Student: The target is a stress-response A/B barrel domain-containing protein from Selenastraceae: MAAHVQHVVVIKFQEHTSDDQIAAFFADALEMTKHIPGITKFVHGPNCSPEGLTGDFTHAFIMSFESAAARDGYLPHDKHEEFKAKWLPSVEKIFVIDI

The starting nanobody, numbered sequentially along its chain, is: QVQLQESGGGSVQPGGSLTLSCAASGYTDRLPWMGWFRQAPGKENEGVAAIIVRSGAITYADSVKGRFTISRDNAKDTVYLRMNSLKPEDTAIYYCASFYLDPESGRFRRYWGQGTQVTVSS

Here is the predicted structure of the unmutated complex.
């Protein structure tokens, strides 16, 4: 039975990325999800963990997929590639885990 | 190390054309993104055009859509920016850029060329 996939992405933006640019990043990501099949949920936000175990990451999102096949279709999807072409220059560091 | 070398800048009248090139050398086999930025006097850098190397996905700034074309020579690790219908507001130093994702650290390492001047004057 194919299980849902949680695609967890933890991000540090480049040092001079403004709050408005960060908001635009996530607004563009949300818009992208509307055009890609099999995405069931998208949540994002700044780190609010109080434990001091986040390293230098500042933000995260979780993109939920109905199946591993849906996640696999997202990765090369044209809308995802367009998003990356625009926003990769604003990212300093990324960490990804799927569960 | 990756090194980026731009060429093709110069002066041209409004309505004219120029083609910029950017040759990458060094550890070029894992450059996932190549693109062009520009900086006009007194303004911040703005992205102009970019290509995702593996997929061929392209983006353009709204101000250049329909006038500029980015392309890549797969055999030579070189990207081109063909600029048509140039306007005085296109005057800037144009920088080639690339980003490499270091899989051990998860960091995007940035490489910039030294820039090439484009001047569009009436």
């Amino acid at each position: 039975m194919a299980a849902h996939v949680q695609h967890v992405v933890v991000i540090k933006f480049q040092e001079h990325t403004s709050d408005d640019q960060i908001a635009a990043f996530f607004a563009d990501a949300l818009e992208m999800t509307k055009h890609i099949p099999g995405i069931t949920k998208f949540v994002h936000g700044p780190n609010c963990s109080p434990e001091g175990l986040t390293g230098d990451f500042t933000h995260a999102f979780i993109m939920s997929f109905e199946s591993a096949a849906a996640r696999d279709g997202y990765l090369p999807h044209d809308k995802h590639e367009e998003f990356k072409a625009k926003w990769l220059p604003s990212v300093e560091k990324i960490f990804v885990i799927d569960i | 190390q990756v090194q980026l070398q731009e060429s093709g800048g110069g002066s041209v009248q409004p309505g004219g054309s120029l083609t910029l090139s950017c040759a990458a050398s060094g550890y070029t086999d894992r450059l996932p993104w190549m693109g062009w930025f520009r900086q006009a006097p007194g303004k911040e850098n703005e992205g102009v055009a970019a290509i995702i190397v593996r997929s061929g996905a392209i983006t353009y700034a709204d101000s250049v859509k329909g006038r500029f074309t980015i392309s890549r020579d797969n055999a030579k690790d070189t990207v081109y920016l063909r600029m048509n219908s140039l306007k005085p507001e296109d005057t800037a130093i144009y920088y080639c850029a690339s980003f490499y994702l270091d899989p051990e650290s998860g960091r995007f390492r940035r490489y910039w060329g030294q820039g090439t001047q484009v001047t569009v004057s009436s």

Tutor: Every structure and outcome here comes from a prediction model, and no binding has been measured.

Student: The first design changes the binder's Ser55 to Gln in CDR2, and Gly106 to Tyr and Arg107 to Ile in CDR3. Ser55 hydrogen-bonds to target Glu81, Gly106 pairs backbones with target Ile94, and Arg107 forms salt bridges with target Asp56 and Glu92. Does predicted binding go down?

Tutor: Yes, sharply. The model cannot place this binder reliably, and with three changes at once, none can be singled out. The starting design remains the template on which changes are made.

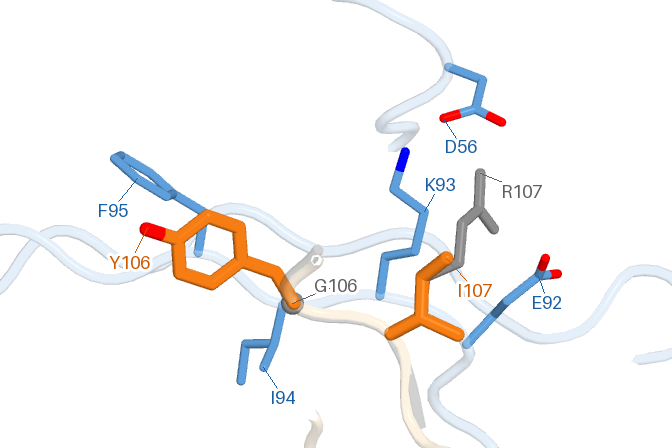
Arg107 to Ile and Gly106 to Tyr near target Asp56, Glu92 and Ile94, with old side chains gray, new ones orange and target residues blue. Only one of the repeated predictions is pictured each time, with dashes for its possible hydrogen bonds; the description keeps to bonds found in a majority of the models.

Student: Next come Trp33 to Leu in CDR1, with Glu104 to Arg and Arg110 to Ser in CDR3. Trp33 lies against target Ala85, Leu88 and Pro89 and hydrogen-bonds to the Ala85 backbone. Glu104 has no lasting contact, and Arg110 hydrogen-bonds to target Gln14. Is this likely to strengthen binding?

Tutor: No, it probably weakens it, and no dependable complex emerges. Leucine lacks tryptophan's broad ring and hydrogen-bond donor, which may matter, though the other changes could contribute.

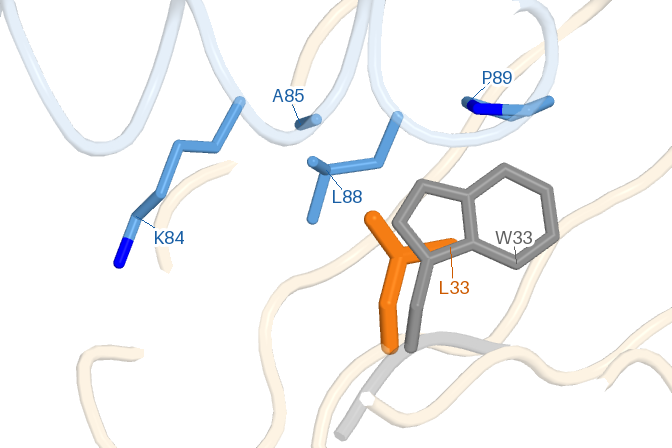
Trp33 to Leu beside target Ala85, Leu88 and Pro89.

Student: Leu101, in CDR3, rests on target Ile94. True or false: Leu101 to Phe strengthens predicted binding.

Tutor: True, predicted binding improves. Phe101 also rests on Ile94, and its ring probably covers that nonpolar side chain more fully. Binder Arg110 also trades its hydrogen bond with target Gln14 for one with the target's Pro89 backbone. This becomes the template.

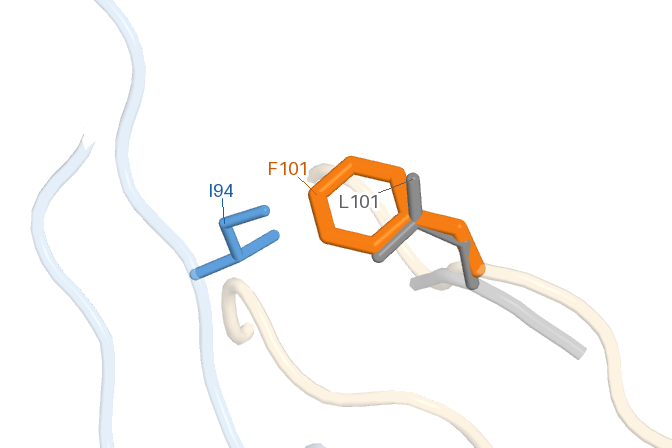
Leu101 to Phe beside target Ile94.

Student: Now Ser105 to Val, Gly106 to Asp and Phe108 to Trp, all in CDR3. Ser105 grazes target Lys93, and Gly106 pairs with target Ile94. Phe108 nestles against target Leu88, Val91 and Ile94 while pairing backbones with Glu92. Do these make a weaker binder in the model?

Tutor: Yes, the prediction is much weaker, with no trustworthy placement. Tryptophan might crowd its site, or aspartate might put charge beside nonpolar residues, but the effects cannot be separated.

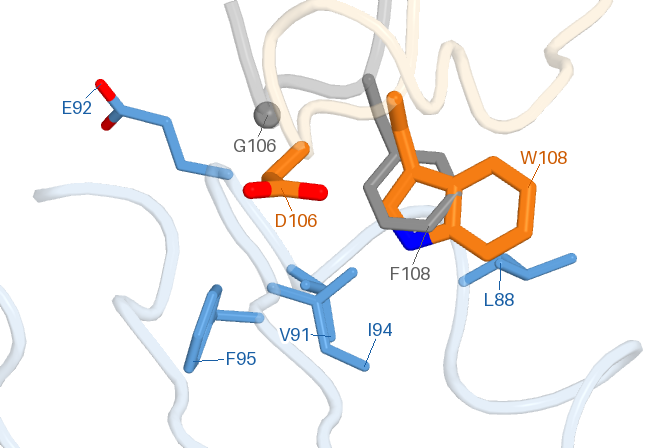
Phe108 to Trp and Gly106 to Asp near target Leu88, Val91, Glu92 and Ile94.

Student: Take Phe99 to Met, Arg107 to Tyr and Arg110 to Lys, all in CDR3. Phe99 touches target Pro89, Arg107 holds its two salt bridges, and Arg110 hydrogen-bonds to the target backbone at Leu88, Pro89 and Val91. Predict the consequence for target engagement.

Tutor: Probably far weaker engagement, and the binder's position is uncertain. Tyrosine cannot form salt bridges, which makes position 107 a suspect, though this design alone does not establish that.

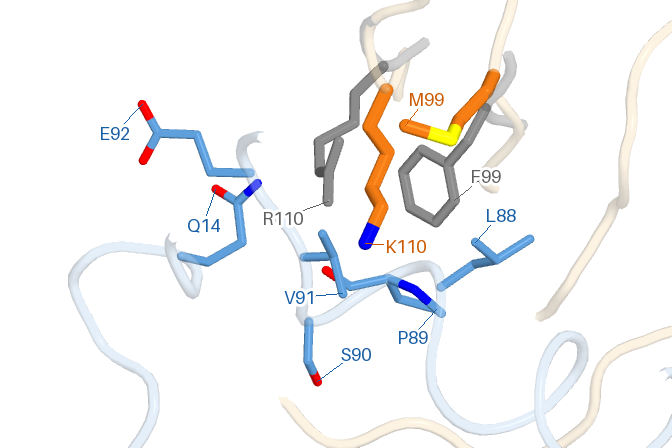
Arg110 to Lys and Phe99 to Met, overlaid on the template's pose, near target Gln14, Leu88, Pro89 and Val91.

Student: What about Ser55 to Glu, Arg107 to Gly and Arg110 to Glu? The old residues reach target Glu81, the Asp56 and Glu92 pair, and the backbone around Pro89, respectively. Is binding expected to fall?

Tutor: Yes, it is expected to fall steeply, and the model settles on no clear arrangement. Removing two positive charges and adding two negative ones plausibly clashes with a site carrying several acidic groups.

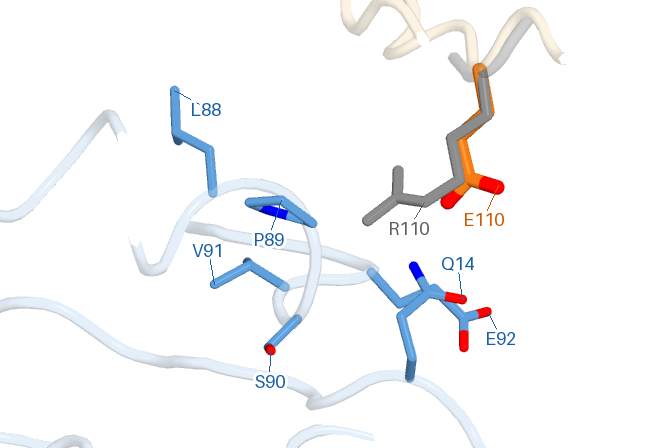
Arg110 to Glu, overlaid on the template's pose, near target Gln14, Leu88, Pro89 and Val91.

Student: Ile58, in CDR2, only brushes target Glu82. Is Ile58 to Thr likely to strengthen binding?

Tutor: No, it is probably neutral. Thr58 just skims target Ala85, so this position seems too peripheral for the change to matter. The template keeps isoleucine.

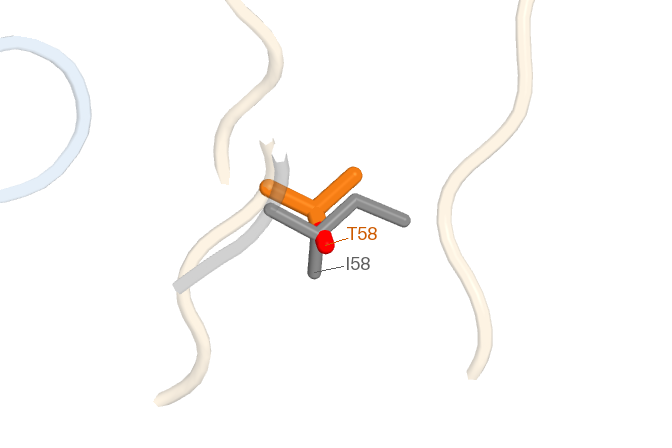
Ile58 to Thr, with no target residue near enough to draw.

Student: Ile52, also in CDR2, sits against Lys84 and Ala85 on a target helix. True or false: Ile52 to Met strengthens binding in the model.

Tutor: True, modelled binding improves. Met52 keeps both contacts and reaches target Glu81 and Leu88 as well. Its longer, flexible side chain probably follows the helix surface better while staying nonpolar. Met52 joins Phe101 in the template.

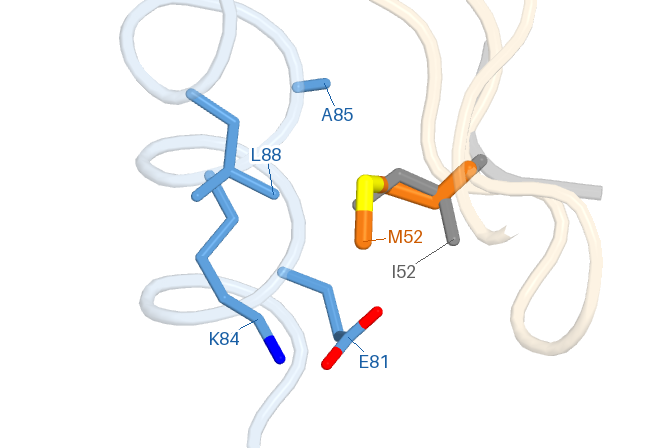
Ile52 to Met beside target Glu81, Lys84, Ala85 and Leu88.

Student: Next are Pro32 to Asp in CDR1, Phe99 to Met and Gly106 to Phe. Pro32 has no persistent contact, Phe99 touches target Leu88 and Pro89, and Gly106 pairs backbones with target Ile94. Is the result predicted to be a weaker binder?

Tutor: No, it is predicted to be a much stronger one. Phe106 keeps the backbone pairing and adds packing on target Phe95. Met99 retains both contacts, and Asp32 stays clear of the target. Binder Trp33 also picks up contact with target Leu88, and Arg110 regains its bond to target Gln14. Covering Phe95 is an attractive explanation, but the credit belongs to the set, and all three enter the template.

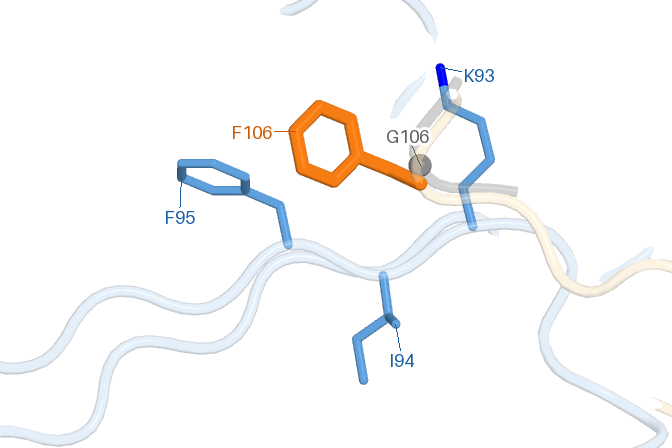
Gly106 to Phe beside target Lys93, Ile94 and Phe95.

Student: Phe108 contacts target Leu88, Val91 and Ile94, and its backbone bonds to Glu92. Predict what Phe108 to Leu does to engagement.

Tutor: Probably little or nothing. Leu108 loses Ile94 but keeps the other contacts, with small shifts at binder Met99 and Arg110. A smaller nonpolar side chain apparently fills the spot adequately. Phe108 stays in the template.

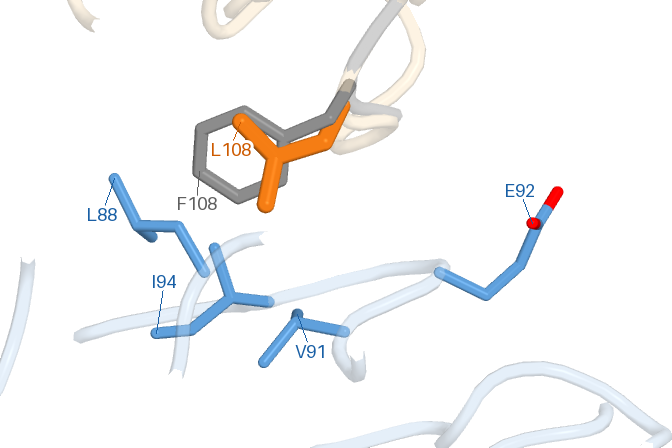
Phe108 to Leu among target Leu88, Val91, Glu92 and Ile94.

Student: Arg110 now touches target Gln14 and Pro89, hydrogen-bonding to Gln14 and to the backbone of Pro89 and Val91. After Arg110 to Lys alone, does computed binding drop?

Tutor: No, it stays about level in the prediction. Lys110 keeps only the bond to the Pro89 backbone, so arginine's wider network seems dispensable. The template is unchanged.

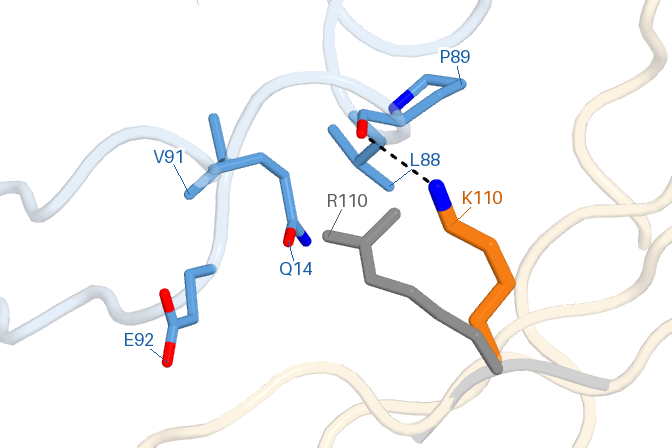
Arg110 to Lys near target Gln14, Pro89 and Val91.

Student: Phe106 pairs backbones with target Ile94 and leans on target Phe95. Is Phe106 to Leu likely to strengthen binding?

Tutor: No, it probably makes little difference. Leu106 preserves both interactions, suggesting that nonpolar bulk is enough here and an aromatic ring is optional. The template keeps Phe106.

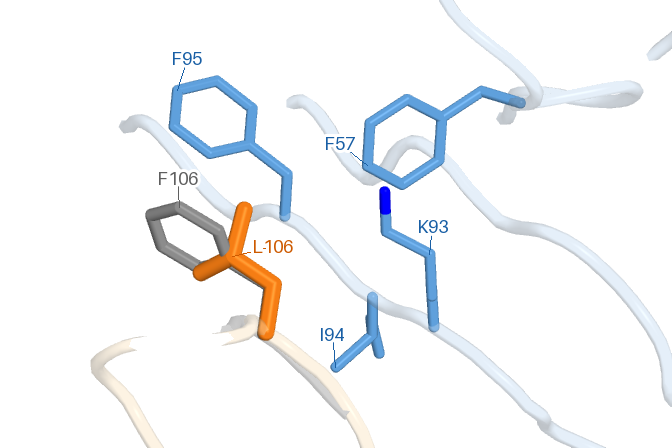
Phe106 to Leu near target Lys93, Ile94 and Phe95.

Student: Back to Arg110, with its bonds to target Gln14, Pro89 and Val91. True or false: Arg110 to Trp strengthens predicted binding.

Tutor: False; predicted binding is essentially unchanged. Trp110 lies against Pro89 without those hydrogen bonds, and binder Trp33 loses touch with target Leu88. Packing may make up for the missing polar contacts, and a positive charge appears unnecessary here. Arg110 stays.

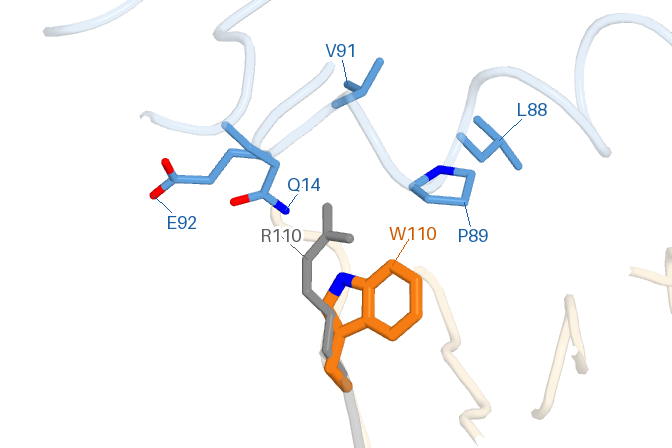
Arg110 to Trp near target Gln14, Pro89 and Val91.

Student: Consider Met52 to Gln, Ser55 to Asp and Phe101 to Leu. Met52 covers target Lys84, Ala85 and Leu88, Ser55 bonds to target Glu81, and Phe101 rests on target Ile94. Do these make a weaker binder in the model?

Tutor: Yes, far weaker by prediction, with no convincing complex. The set undoes an earlier gain at 101, makes 52 polar and puts a negative charge near Glu81. Any of these could contribute.

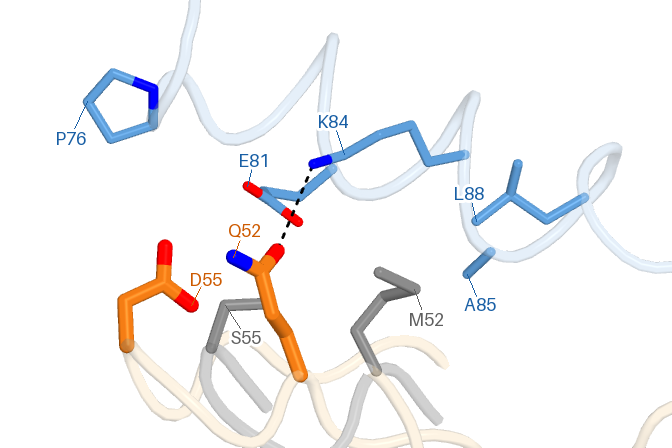
Met52 to Gln and Ser55 to Asp near target Glu81, Lys84, Ala85 and Leu88.

Student: Phe101's partner is target Ile94. Predict the effect of Phe101 to Tyr on engagement.

Tutor: Probably no real change. Tyr101 keeps the packing and adds a hydrogen bond to the Ile94 backbone. That bond may only repay the cost of taking the hydroxyl out of water, leaving the ring as the useful part. Phe101 is retained.

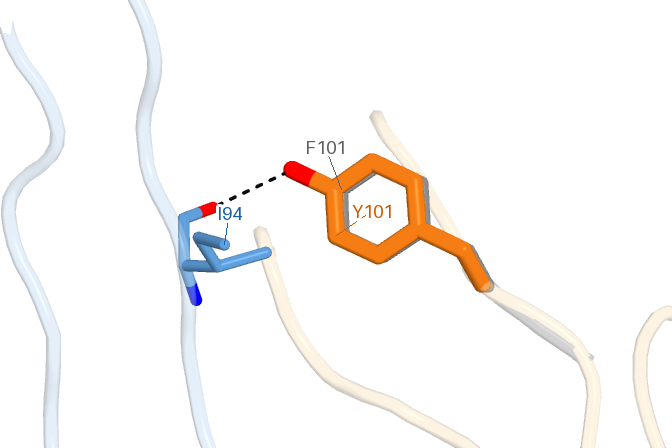
Phe101 to Tyr beside target Ile94.

Student: Arg107 bridges to target Asp56 and Glu92, while lying against target Lys93 and near the like charge of Lys12. With Arg107 to Ile alone, does predicted binding go down?

Tutor: Yes, a long way, and the model can no longer position the binder with confidence. Isoleucine cannot pair with either acid, so the salt bridges probably outweigh any repulsion from the lysines. This may also explain why the earlier designs that replace Arg107 fare so poorly.

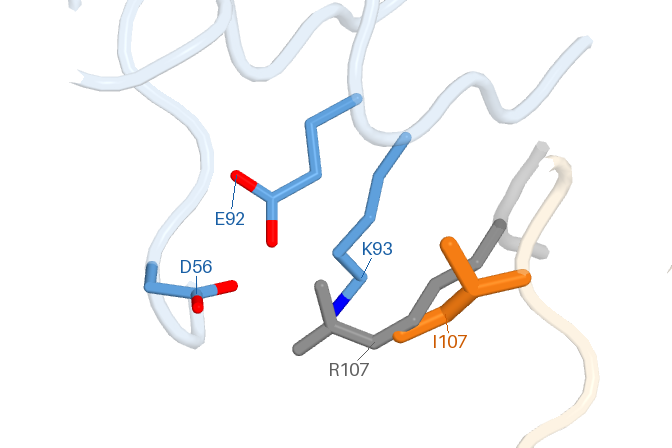
Arg107 to Ile, overlaid on the template's pose, near target Asp56, Glu92 and Lys93.

Student: Arg110 still reaches target Gln14, Pro89 and Val91. Is Arg110 to Pro likely to strengthen binding?

Tutor: No, it probably weakens it. Pro110 makes no sustained contact with the target, whereas lysine and tryptophan both reach Pro89. Proline may be too short, and its rigid backbone could also distort CDR3.

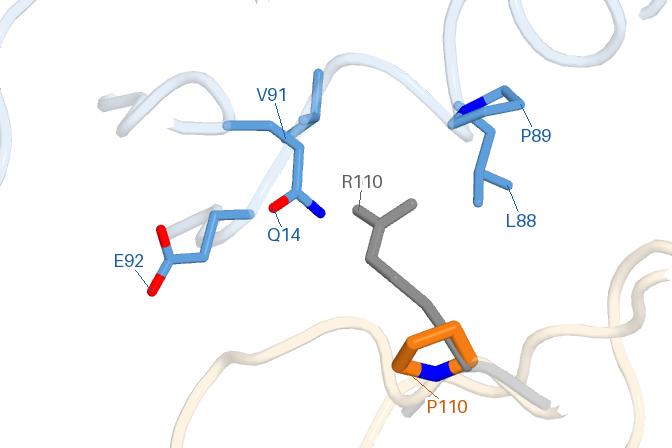
Arg110 to Pro near target Gln14, Pro89 and Val91.

Student: Met52 lies across target Lys84, Ala85 and Leu88. True or false: Met52 to Gln by itself strengthens modelled binding.

Tutor: False; modelled binding gets much weaker. Gln52 gains a hydrogen bond to target Glu81 and still touches Lys84 and Ala85, but loses Leu88. Glutamine is about as long as methionine, so the likely problem is a polar amide on a patch that favors nonpolar cover.

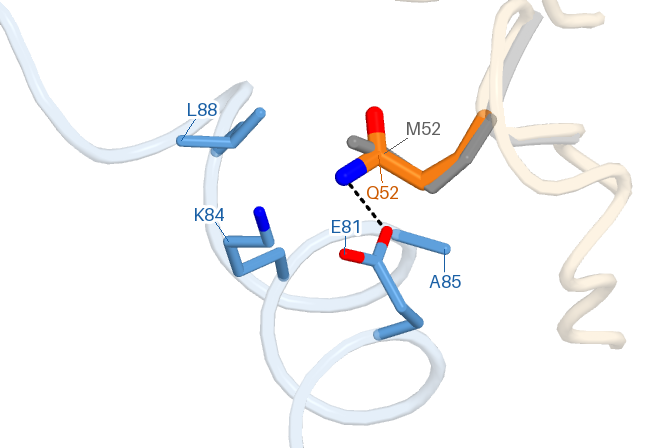
Met52 to Gln beside target Glu81, Lys84, Ala85 and Leu88.

Student: Which design comes out best overall?

Tutor: The template carrying Pro32 to Asp, Ile52 to Met, Phe99 to Met, Leu101 to Phe and Gly106 to Phe. It is predicted to bind far better than the start, with a confidently modelled interface. Its sequence is: QVQLQESGGGSVQPGGSLTLSCAASGYTDRLDWMGWFRQAPGKENEGVAAIMVRSGAITYADSVKGRFTISRDNAKDTVYLRMNSLKPEDTAIYYCASMYFDPESFRFRRYWGQGTQVTVSS

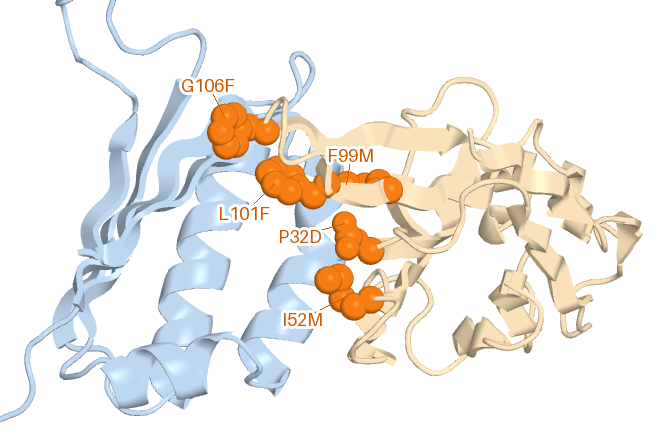
The whole final complex, with the target pale blue, the binder pale orange and side chains that differ from the start as orange spheres.

Student: So what does this target want from a binder?

Tutor: The predictions favor nonpolar cover along a helix and the adjoining strand, held by a well-placed positive charge. On the target's helical patch of Ala85, Leu88 and Pro89, the binder uses Trp33, framework Phe37, Met52 and Met99. The clearest preference is at 52, where long and nonpolar does best.

Along the strand, binder positions 106 and 108 pair backbones with target Ile94 and Glu92, and either takes phenylalanine or leucine. Position 101 favors an aromatic ring over target Ile94, and 107 favors arginine facing target Asp56 and Glu92. Position 110 accepts arginine, lysine or tryptophan, all of which reach target Pro89.

The predictions argue against losing the charge at 107, glutamine at 52 and proline at 110. Trp33 and Ser55 are replaced only alongside other changes, so keeping them is a cautious choice. An extra hydrogen bond alone promises little: the one at 101 brings no predicted gain, and the one at 52 does not make up for the lost nonpolar cover.